Designing a minibinder against a putative bacterial Se/S carrier protein-like domain

An isoleucine on a target loop stood out at this site, ringed by side chains of the starting binder. The target was a bacterial protein containing a putative Se/S carrier protein-like domain, and its partner was an 84-residue minibinder. Nothing here was measured experimentally; structures and binding effects alike were predicted by computation.

Target sequence: MTKTIDEGIVVFYNTHDAIKADNICDTEKIDAGLVPVHPSISLGCGFMLKISWNNFSSLIELLEKENVRYKALYYSRKTGIKREVELLYEDNDIPEINK

Starting binder: SPEYYYVKLEGEIYQFISDPYKVGGAMVWEIKDEDGNKYYLVVYSVEIRKKILESLYDNNKEYLDLDSIDKELLYENVDVFPIN

Folding the sequences together gives this model.
């Protein structure tokens, strides 16, 4: 039987924000893990937090309460070794279209 | 040359189309299936990436069967992402 795992992914602007979020998760006993950003997700360098889908909304509420900003949110489904990701939210800090 | 080496993963045959490179703590290859669809093969495990590298440099092998690895170990340590 092929296993399917549903996860939420938070992408941060920088490593400092990622570490702060990981520390908050540790304090609150939330089972989340820092992982390196993958090329299919990453638009830049840094780390992301990966957490079970069931705990994702609670993590986001906590990050917002603690004023930890995030760059993007993803849904991830892994079936065996195959992983698909879906963008849920992306912060639009770059308003220029082209010059 | 990696473009001549094939790998079996979850019953499907892929061809390596890049040299490996590192992304954080993982090693990444680009692979393609029989239809030409391209994917990132991402390997987090040092043991699994060493097995792949040893096979790629073994002139007596044209084919690497990663399905011979324990299924739970493979699932925990390998991701395949489509390239779009």
């Amino acid at each position: 039987m092929t296993k399917t795992i549903d996860e939420g992914i938070v992408v941060f602007y920088n490593t400092h924000d990622a570490i702060k979020a990981d520390n908050i998760c540790d304090t609150e006993k939330i089972d989340a893990g820092l992982v390196p950003v993958h090329p299919s997700i990453s638009l830049g360098c840094g780390f992301m937090l990966k957490i079970s889908w069931n705990n994702f909304s609670s993590l986001i509420e906590l990050l917002e309460k603690e004023n930890v900003r995030y760059k993007a949110l993803y849904y991830s489904r892994k079936t065996g070794i195959k992983r698909e990701v879906e963008l849920l939210y992306e912060d639009n800090d770059i308003p220029e279209i082209n010059k | 040359s990696p473009e001549y080496y094939y790998v079996k993963l979850e019953g499907e045959i892929y061809q390596f189309i890049s040299d490996p490179y590192k992304v954080g703590g993982a090693m990444v290859w680009e692979i393609k299936d029989e239809d030409g669809n391209k994917y990132y093969l991402v390997v987090y495990s040092v043991e699994i990436r060493k097995k792949i590298l040893e096979s790629l440099y073994d002139n007596n092998k044209e084919y690497l069967d990663l399905d011979s690895i324990d299924k739970e170990l493979l699932y925990e340590n390998v991701d395949v992402f489509p390239i779009n």

That isoleucine was target Ile81. Beside it, binder residues 78 to 81 formed a strand that paired with the target's backbone, near the positively charged target residues Lys78, Lys82 and Arg83. Another target loop presented His38, Pro39 and Ser40. Each mutant was built from, and compared with, the incumbent, meaning the best design so far.

1. The first mutant combined V23I, E30I, Y75E and F81I. Binder Val23 had touched target Pro39, Tyr75 had met target Lys78, Gly80 and Ile81, and Phe81 had rested on target His38, Ser40 and Arg83; Glu30 had no regular partner. Predicted binding was essentially unchanged. Ile23 only grazed the target, Glu75 kept a backbone hydrogen bond to Lys78 but lost target Ile81, and position 81 lost Ser40. Neither aromatic ring seemed indispensable.

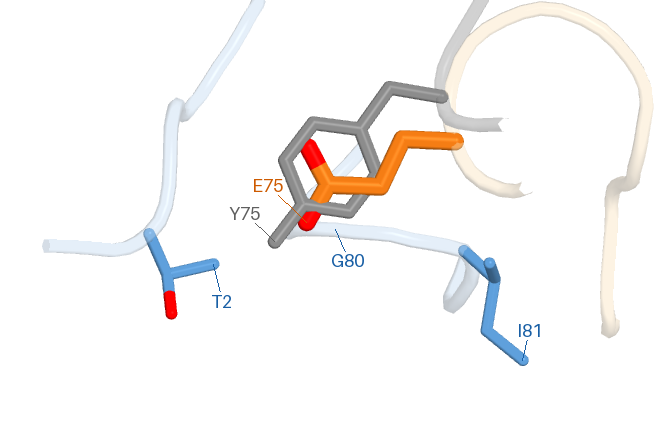
Y75E near target Thr2, Gly80 and Ile81, with the old side chain gray, the new one orange and target residues blue. Only one of the repeated predictions is pictured each time, with dashes for its possible hydrogen bonds; the text counts only contacts that most of the models share.

2. E12A and Y14F changed the binder's Glu12, which had formed a salt bridge with target Lys82, and Tyr14, which had hydrogen-bonded to it. The pair was predicted to impair binding. No reliable complex emerged, though removing both the carboxylate and the hydroxyl plausibly left that lysine short of polar partners.

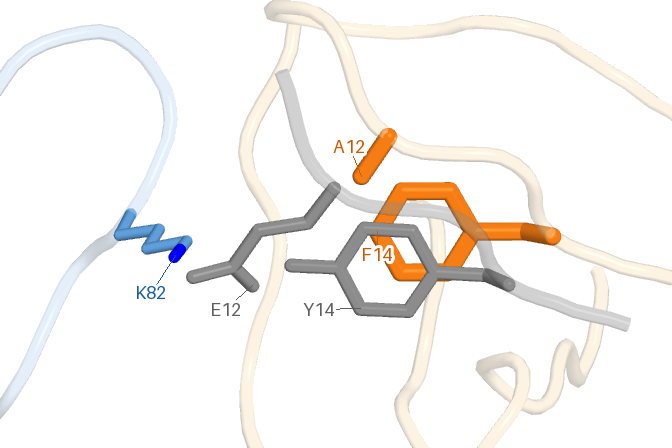
E12A and Y14F beside target Lys82.

3. Next came L9M and F81Q, where Leu9 had leaned on target Ile81 and Phe81 on target His38, Ser40 and Arg83. This mutant was expected neither to help nor to hurt. Methionine preserved the hydrophobic contact, while glutamine hydrogen-bonded to His38 and Ser40, perhaps offsetting its loss of Arg83.

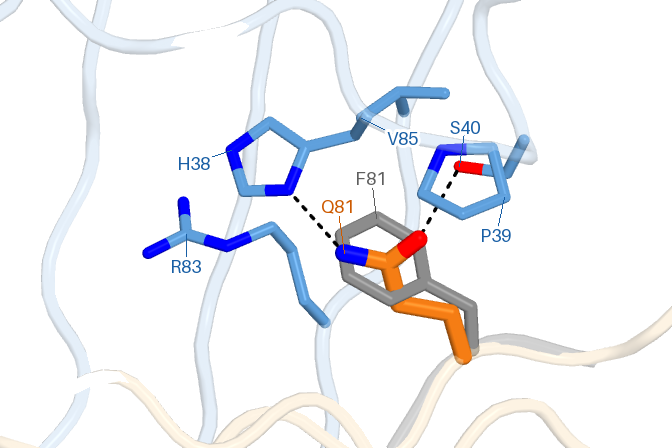
F81Q among target His38, Ser40 and Arg83.

4. E72K reversed a charge that had paired with target Lys3, and F81I again replaced the ring beside target His38. The binding prediction hardly moved. Lys72 found no lasting partner, while the isoleucine retained target His38 and Arg83, so the Lys3 salt bridge appeared dispensable.

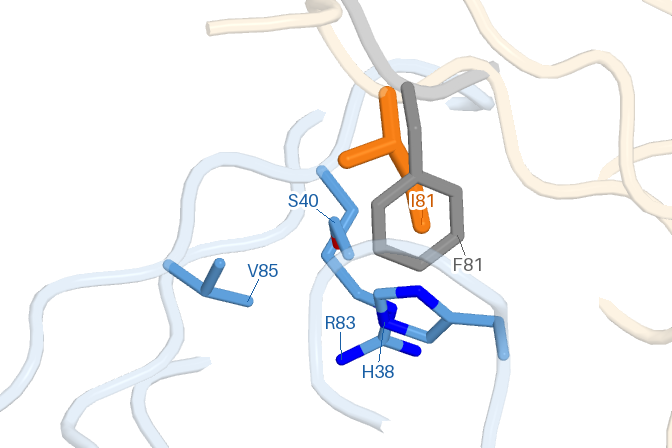
F81I beside target His38, Ser40 and Arg83.

5. Y40Q and F81Q exchanged the rings lying against target Pro39 and His38, respectively, for amides. Together they were predicted to impair binding severely, and the binder could not be placed with confidence. Since F81Q had been tolerated in mutant 3, suspicion fell on losing Tyr40: aromatic faces generally suit proline rings.

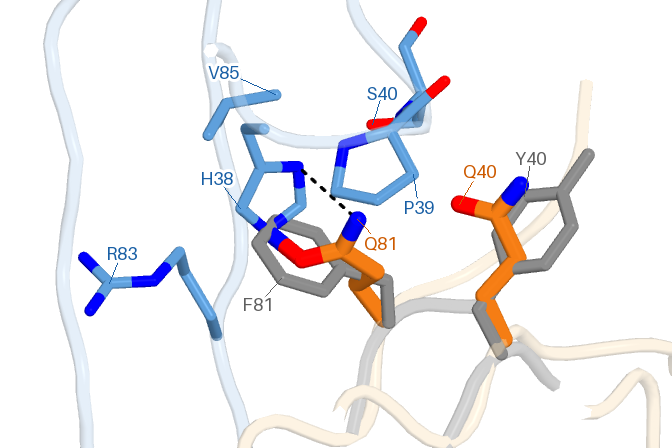
F81Q and Y40Q around target His38, Pro39 and Ser40.

6. E72Q neutralized the partner of target Lys3, while F81N shortened the side chain touching target His38, Ser40 and Arg83. This was expected to hurt greatly. No dependable arrangement resulted. Because position 72 had tolerated lysine, asparagine was the likelier cause, perhaps being too polar to pack like isoleucine and too short to bond like glutamine.

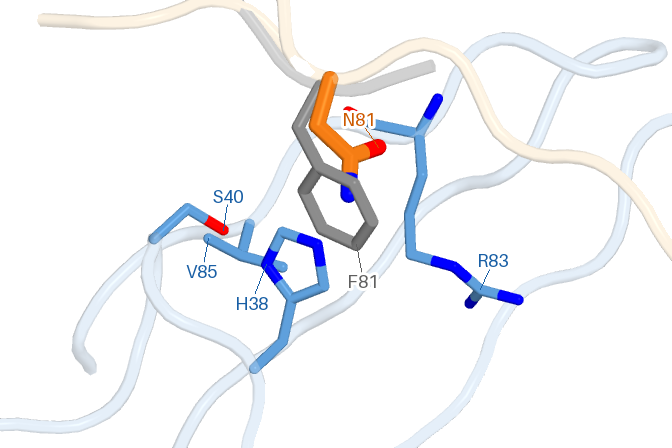
F81N, overlaid on the incumbent's pose, near target His38, Ser40 and Arg83.

7. E12Y, Y40Q, V78E and V80Q came together. Glu12 had engaged target Lys82, Tyr40 had covered target Pro39, and both valines had flanked target Ile81 from the pairing strand. Predicted binding was heavily impaired, leaving no trustworthy contacts to inspect. Polar groups may have suited these hydrophobic surfaces poorly, but no single substitution could be blamed.

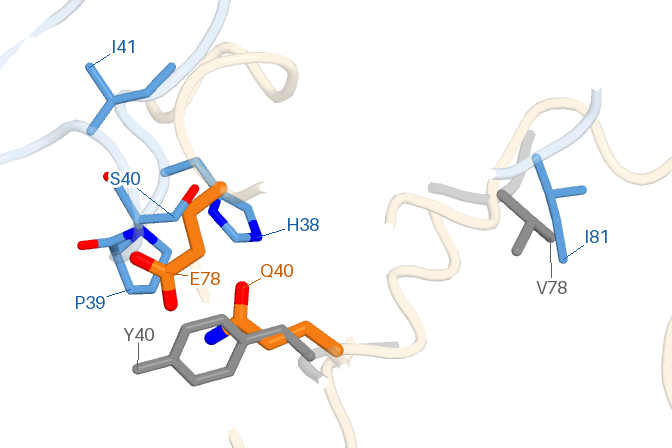
Y40Q and V78E, overlaid on the incumbent's pose, with target Pro39 and Ile81.

8. V23K and V80E put charges where valines had touched, respectively, target Pro39 and target Ile81 and Lys82. The combination was expected to hurt badly, and its bound geometry was uncertain. Val80 had also paired with the target's backbone, so partly burying a carboxylate there might have disrupted the strand pairing.

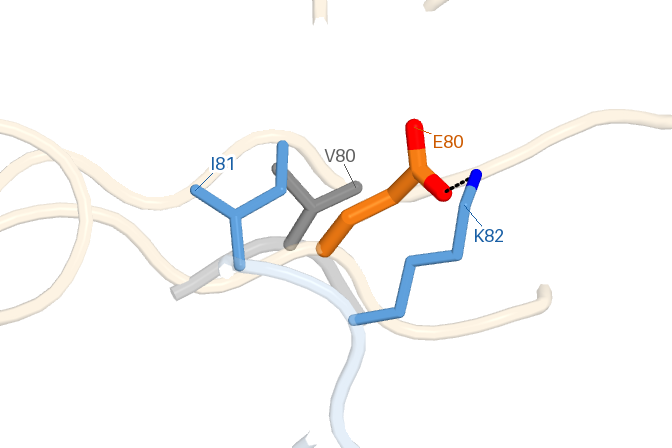
V80E next to target Ile81 and Lys82.

9. This mutant carried I13T, V23N, M27L and F81I. Ile13 and Met27 had lacked consistent target contacts; Val23 had touched target Pro39, and Phe81 target His38, Ser40 and Arg83. It was predicted to improve binding greatly and replaced the starting design as incumbent. Asn23 hydrogen-bonded to the backbone of target Val37, while binder Ile81 kept His38 and Arg83. An amide suits exposed backbone, making that bond an attractive explanation, although V23N was never tested alone.

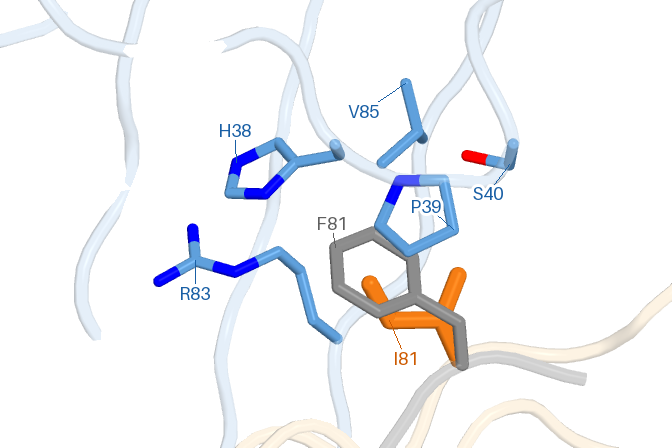
F81I facing target His38, Pro39 and Arg83.

10. On that background, E12W replaced the salt-bridge partner of target Lys82, and P82Q a proline resting on target Glu84. These substitutions were expected to hurt. Trp12 merely brushed Lys82, and Gln82 only skimmed target Arg83, suggesting that useful contacts had been traded for marginal ones.

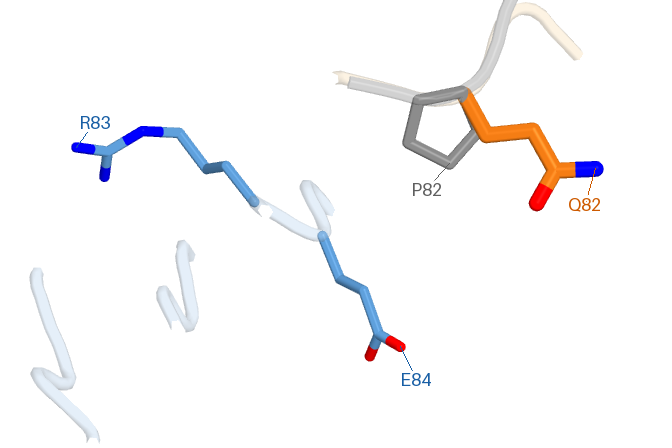
P82Q beside target Arg83 and Glu84.

11. R49Q and Y75E altered the binder's helices. Arg49 had no stable target partner, whereas Tyr75 had contacted target Lys78, Gly80 and Ile81. Binding was predicted to improve, and both substitutions joined the incumbent. Glu75 kept the backbone bond to Lys78 and the Gly80 contact but added nothing, so contacts did not explain the gain. A more negative binder may have suited this lysine-rich site, although mutant 1 had included Y75E without net benefit.

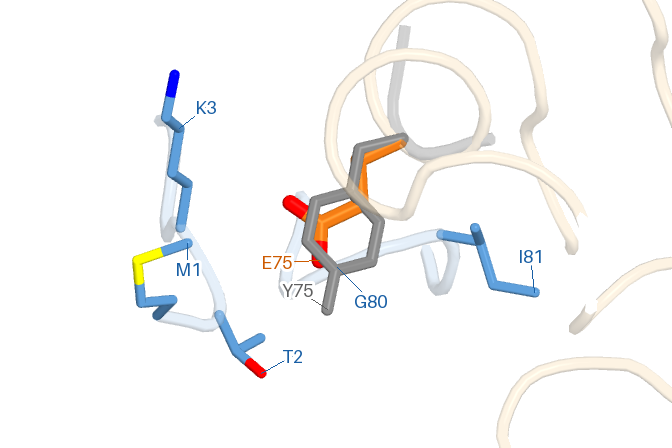
Y75E near target Lys3, Gly80 and Ile81.

12. V42T introduced a hydroxyl where valine had pressed on target Pro39, and D58N changed a loop residue without persistent target contact. The pair was expected to help and was carried forward. Thr42 scarcely reached Pro39, but binder Tyr40 gained target Ser40 and binder Ile81 gained Pro39. The target loop may have settled more snugly against them.

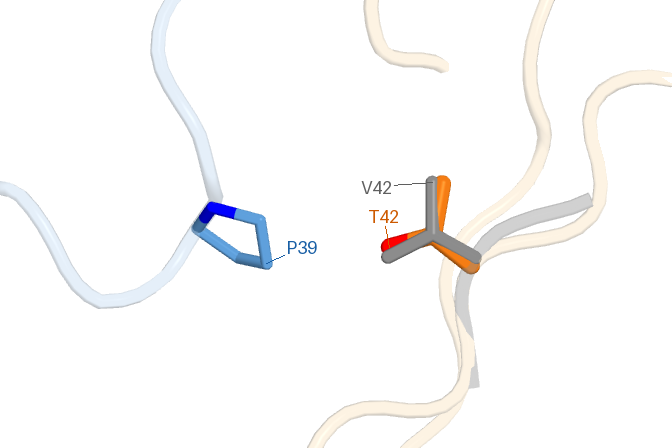
V42T beside target Pro39.

13. Y40Q and I81Q then replaced those same binder residues, Tyr40 on target Pro39 and Ser40, and Ile81 on target His38, Pro39 and Arg83. The mutant was predicted to impair binding sharply. Gln40 retained only Pro39; Gln81 hydrogen-bonded to Ser40 and kept Arg83 but lost His38 and Pro39. Echoing mutant 5, paired glutamines seemed a poor replacement for broad nonpolar coverage.

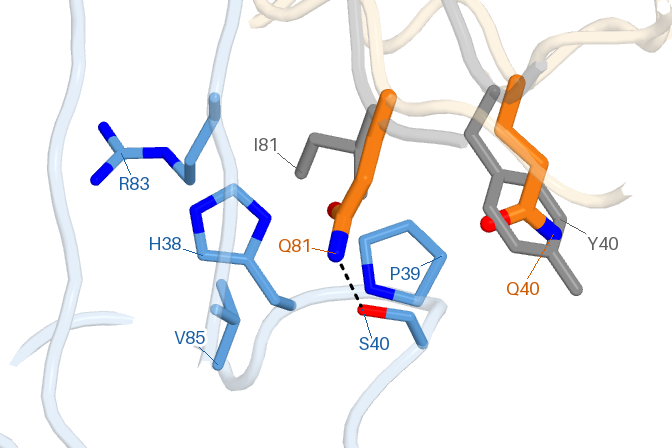
I81Q and Y40Q around target His38, Pro39, Ser40 and Arg83.

14. E10G and E12D trimmed the binder's glutamates. Glu10 had lain against target Ile81 and hydrogen-bonded to its backbone, while Glu12 by now only grazed target Lys82. Little change in binding was predicted, and the incumbent stayed. Gly10 lost the hydrogen bond, but Asp12 formed a salt bridge with Lys82, so the effects may have cancelled.

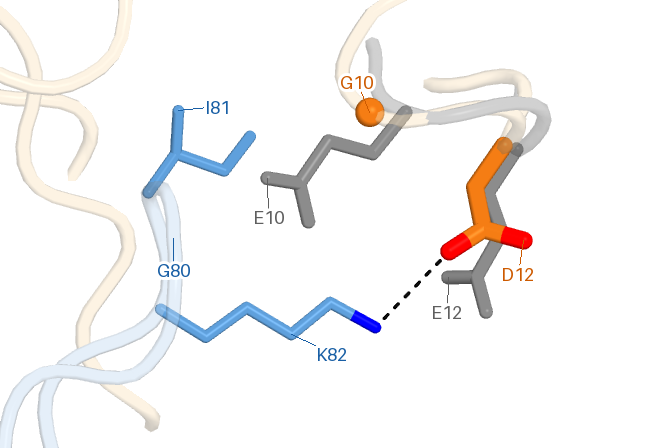
E10G and E12D near target Gly80, Ile81 and Lys82.

15. S55F enlarged a helix residue with no regular target contact, and E75Y restored tyrosine where glutamate had met target Lys78 and Gly80. This was expected to hurt. Tyr75 kept those contacts and Phe55 found none, but binder Tyr40 lost target Ser40 and binder Ile81 lost target Pro39. Alongside mutant 11, this suggested a preference for Glu75, though neither comparison isolated it.

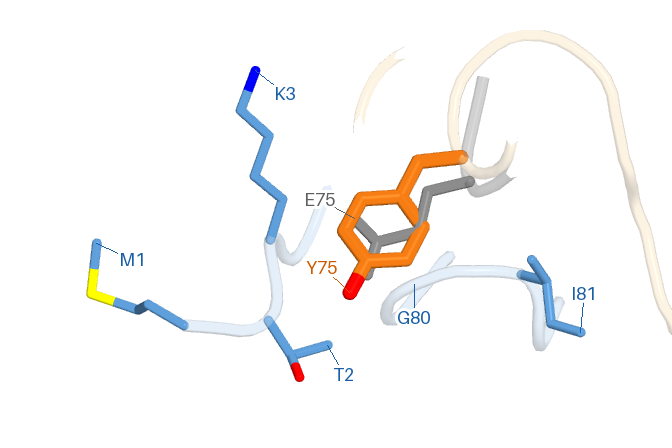
E75Y near target Lys3, Gly80 and Ile81.

16. E10L and Y21L placed leucines where Glu10 had bonded to the backbone of target Ile81 and Tyr21 had lightly touched target Pro39. The prediction was for greatly impaired binding. Leu10 still contacted the isoleucine but lost the bond, and Leu21 disengaged. Binder Leu74 also lost target Ile81, and binder Ile81 lost Pro39. Since glycine had been tolerated at position 10, wider loosening seemed a better explanation than the missing bond alone.

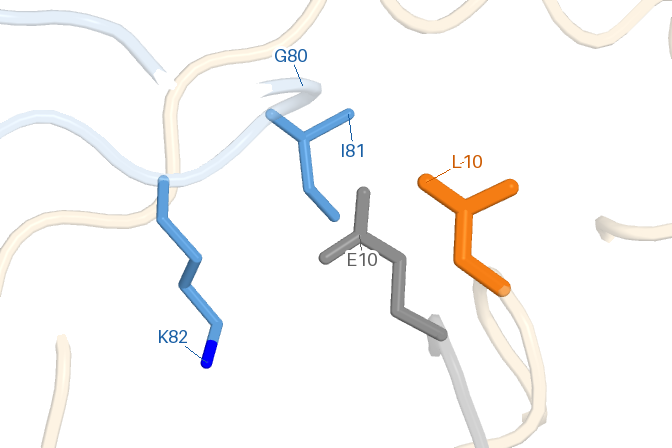
E10L beside target Gly80, Ile81 and Lys82.

The best design overall was mutant 12, carrying I13T, V23N, M27L, V42T, R49Q, D58N, Y75E and F81I. Together these were predicted to improve binding greatly over the start, in a confidently modelled interface.

Final binder: SPEYYYVKLEGETYQFISDPYKNGGALVWEIKDEDGNKYYLTVYSVEIQKKILESLYNNNKEYLDLDSIDKELLEENVDVIPIN

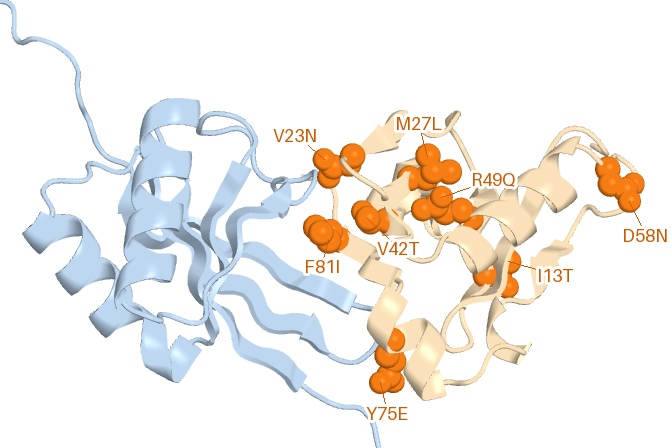
The final complex, with the target pale blue, the binder pale orange and side chains differing from the start as orange spheres.

What, then, did this target want? The predictions favored a binder strand paired with the target's backbone, with Val78 and Val80 joining Leu9 and Leu74 in a hydrophobic cradle for target Ile81. Around it, they favored acidic and polar binder residues: Asp79 bridging target Lys78 and Arg83, Glu75 beside target Gly80, and polar partners at positions 12 and 14 near target Lys82. Leu74 and Asp79 were never varied, so their importance rested on modelled contacts alone.

At the target's Pro39 loop, the predictions favored an aromatic Tyr40, an Asn23 able to bond to backbone, and isoleucine at binder position 81, where phenylalanine and, with Tyr40 intact, glutamine were also tolerated. They disfavored combinations containing glutamine at 40, asparagine at 81, polar or charged replacements for the strand valines, or leucines at both 10 and 21. Because every mutant carried several substitutions, each single-position preference remained an inference.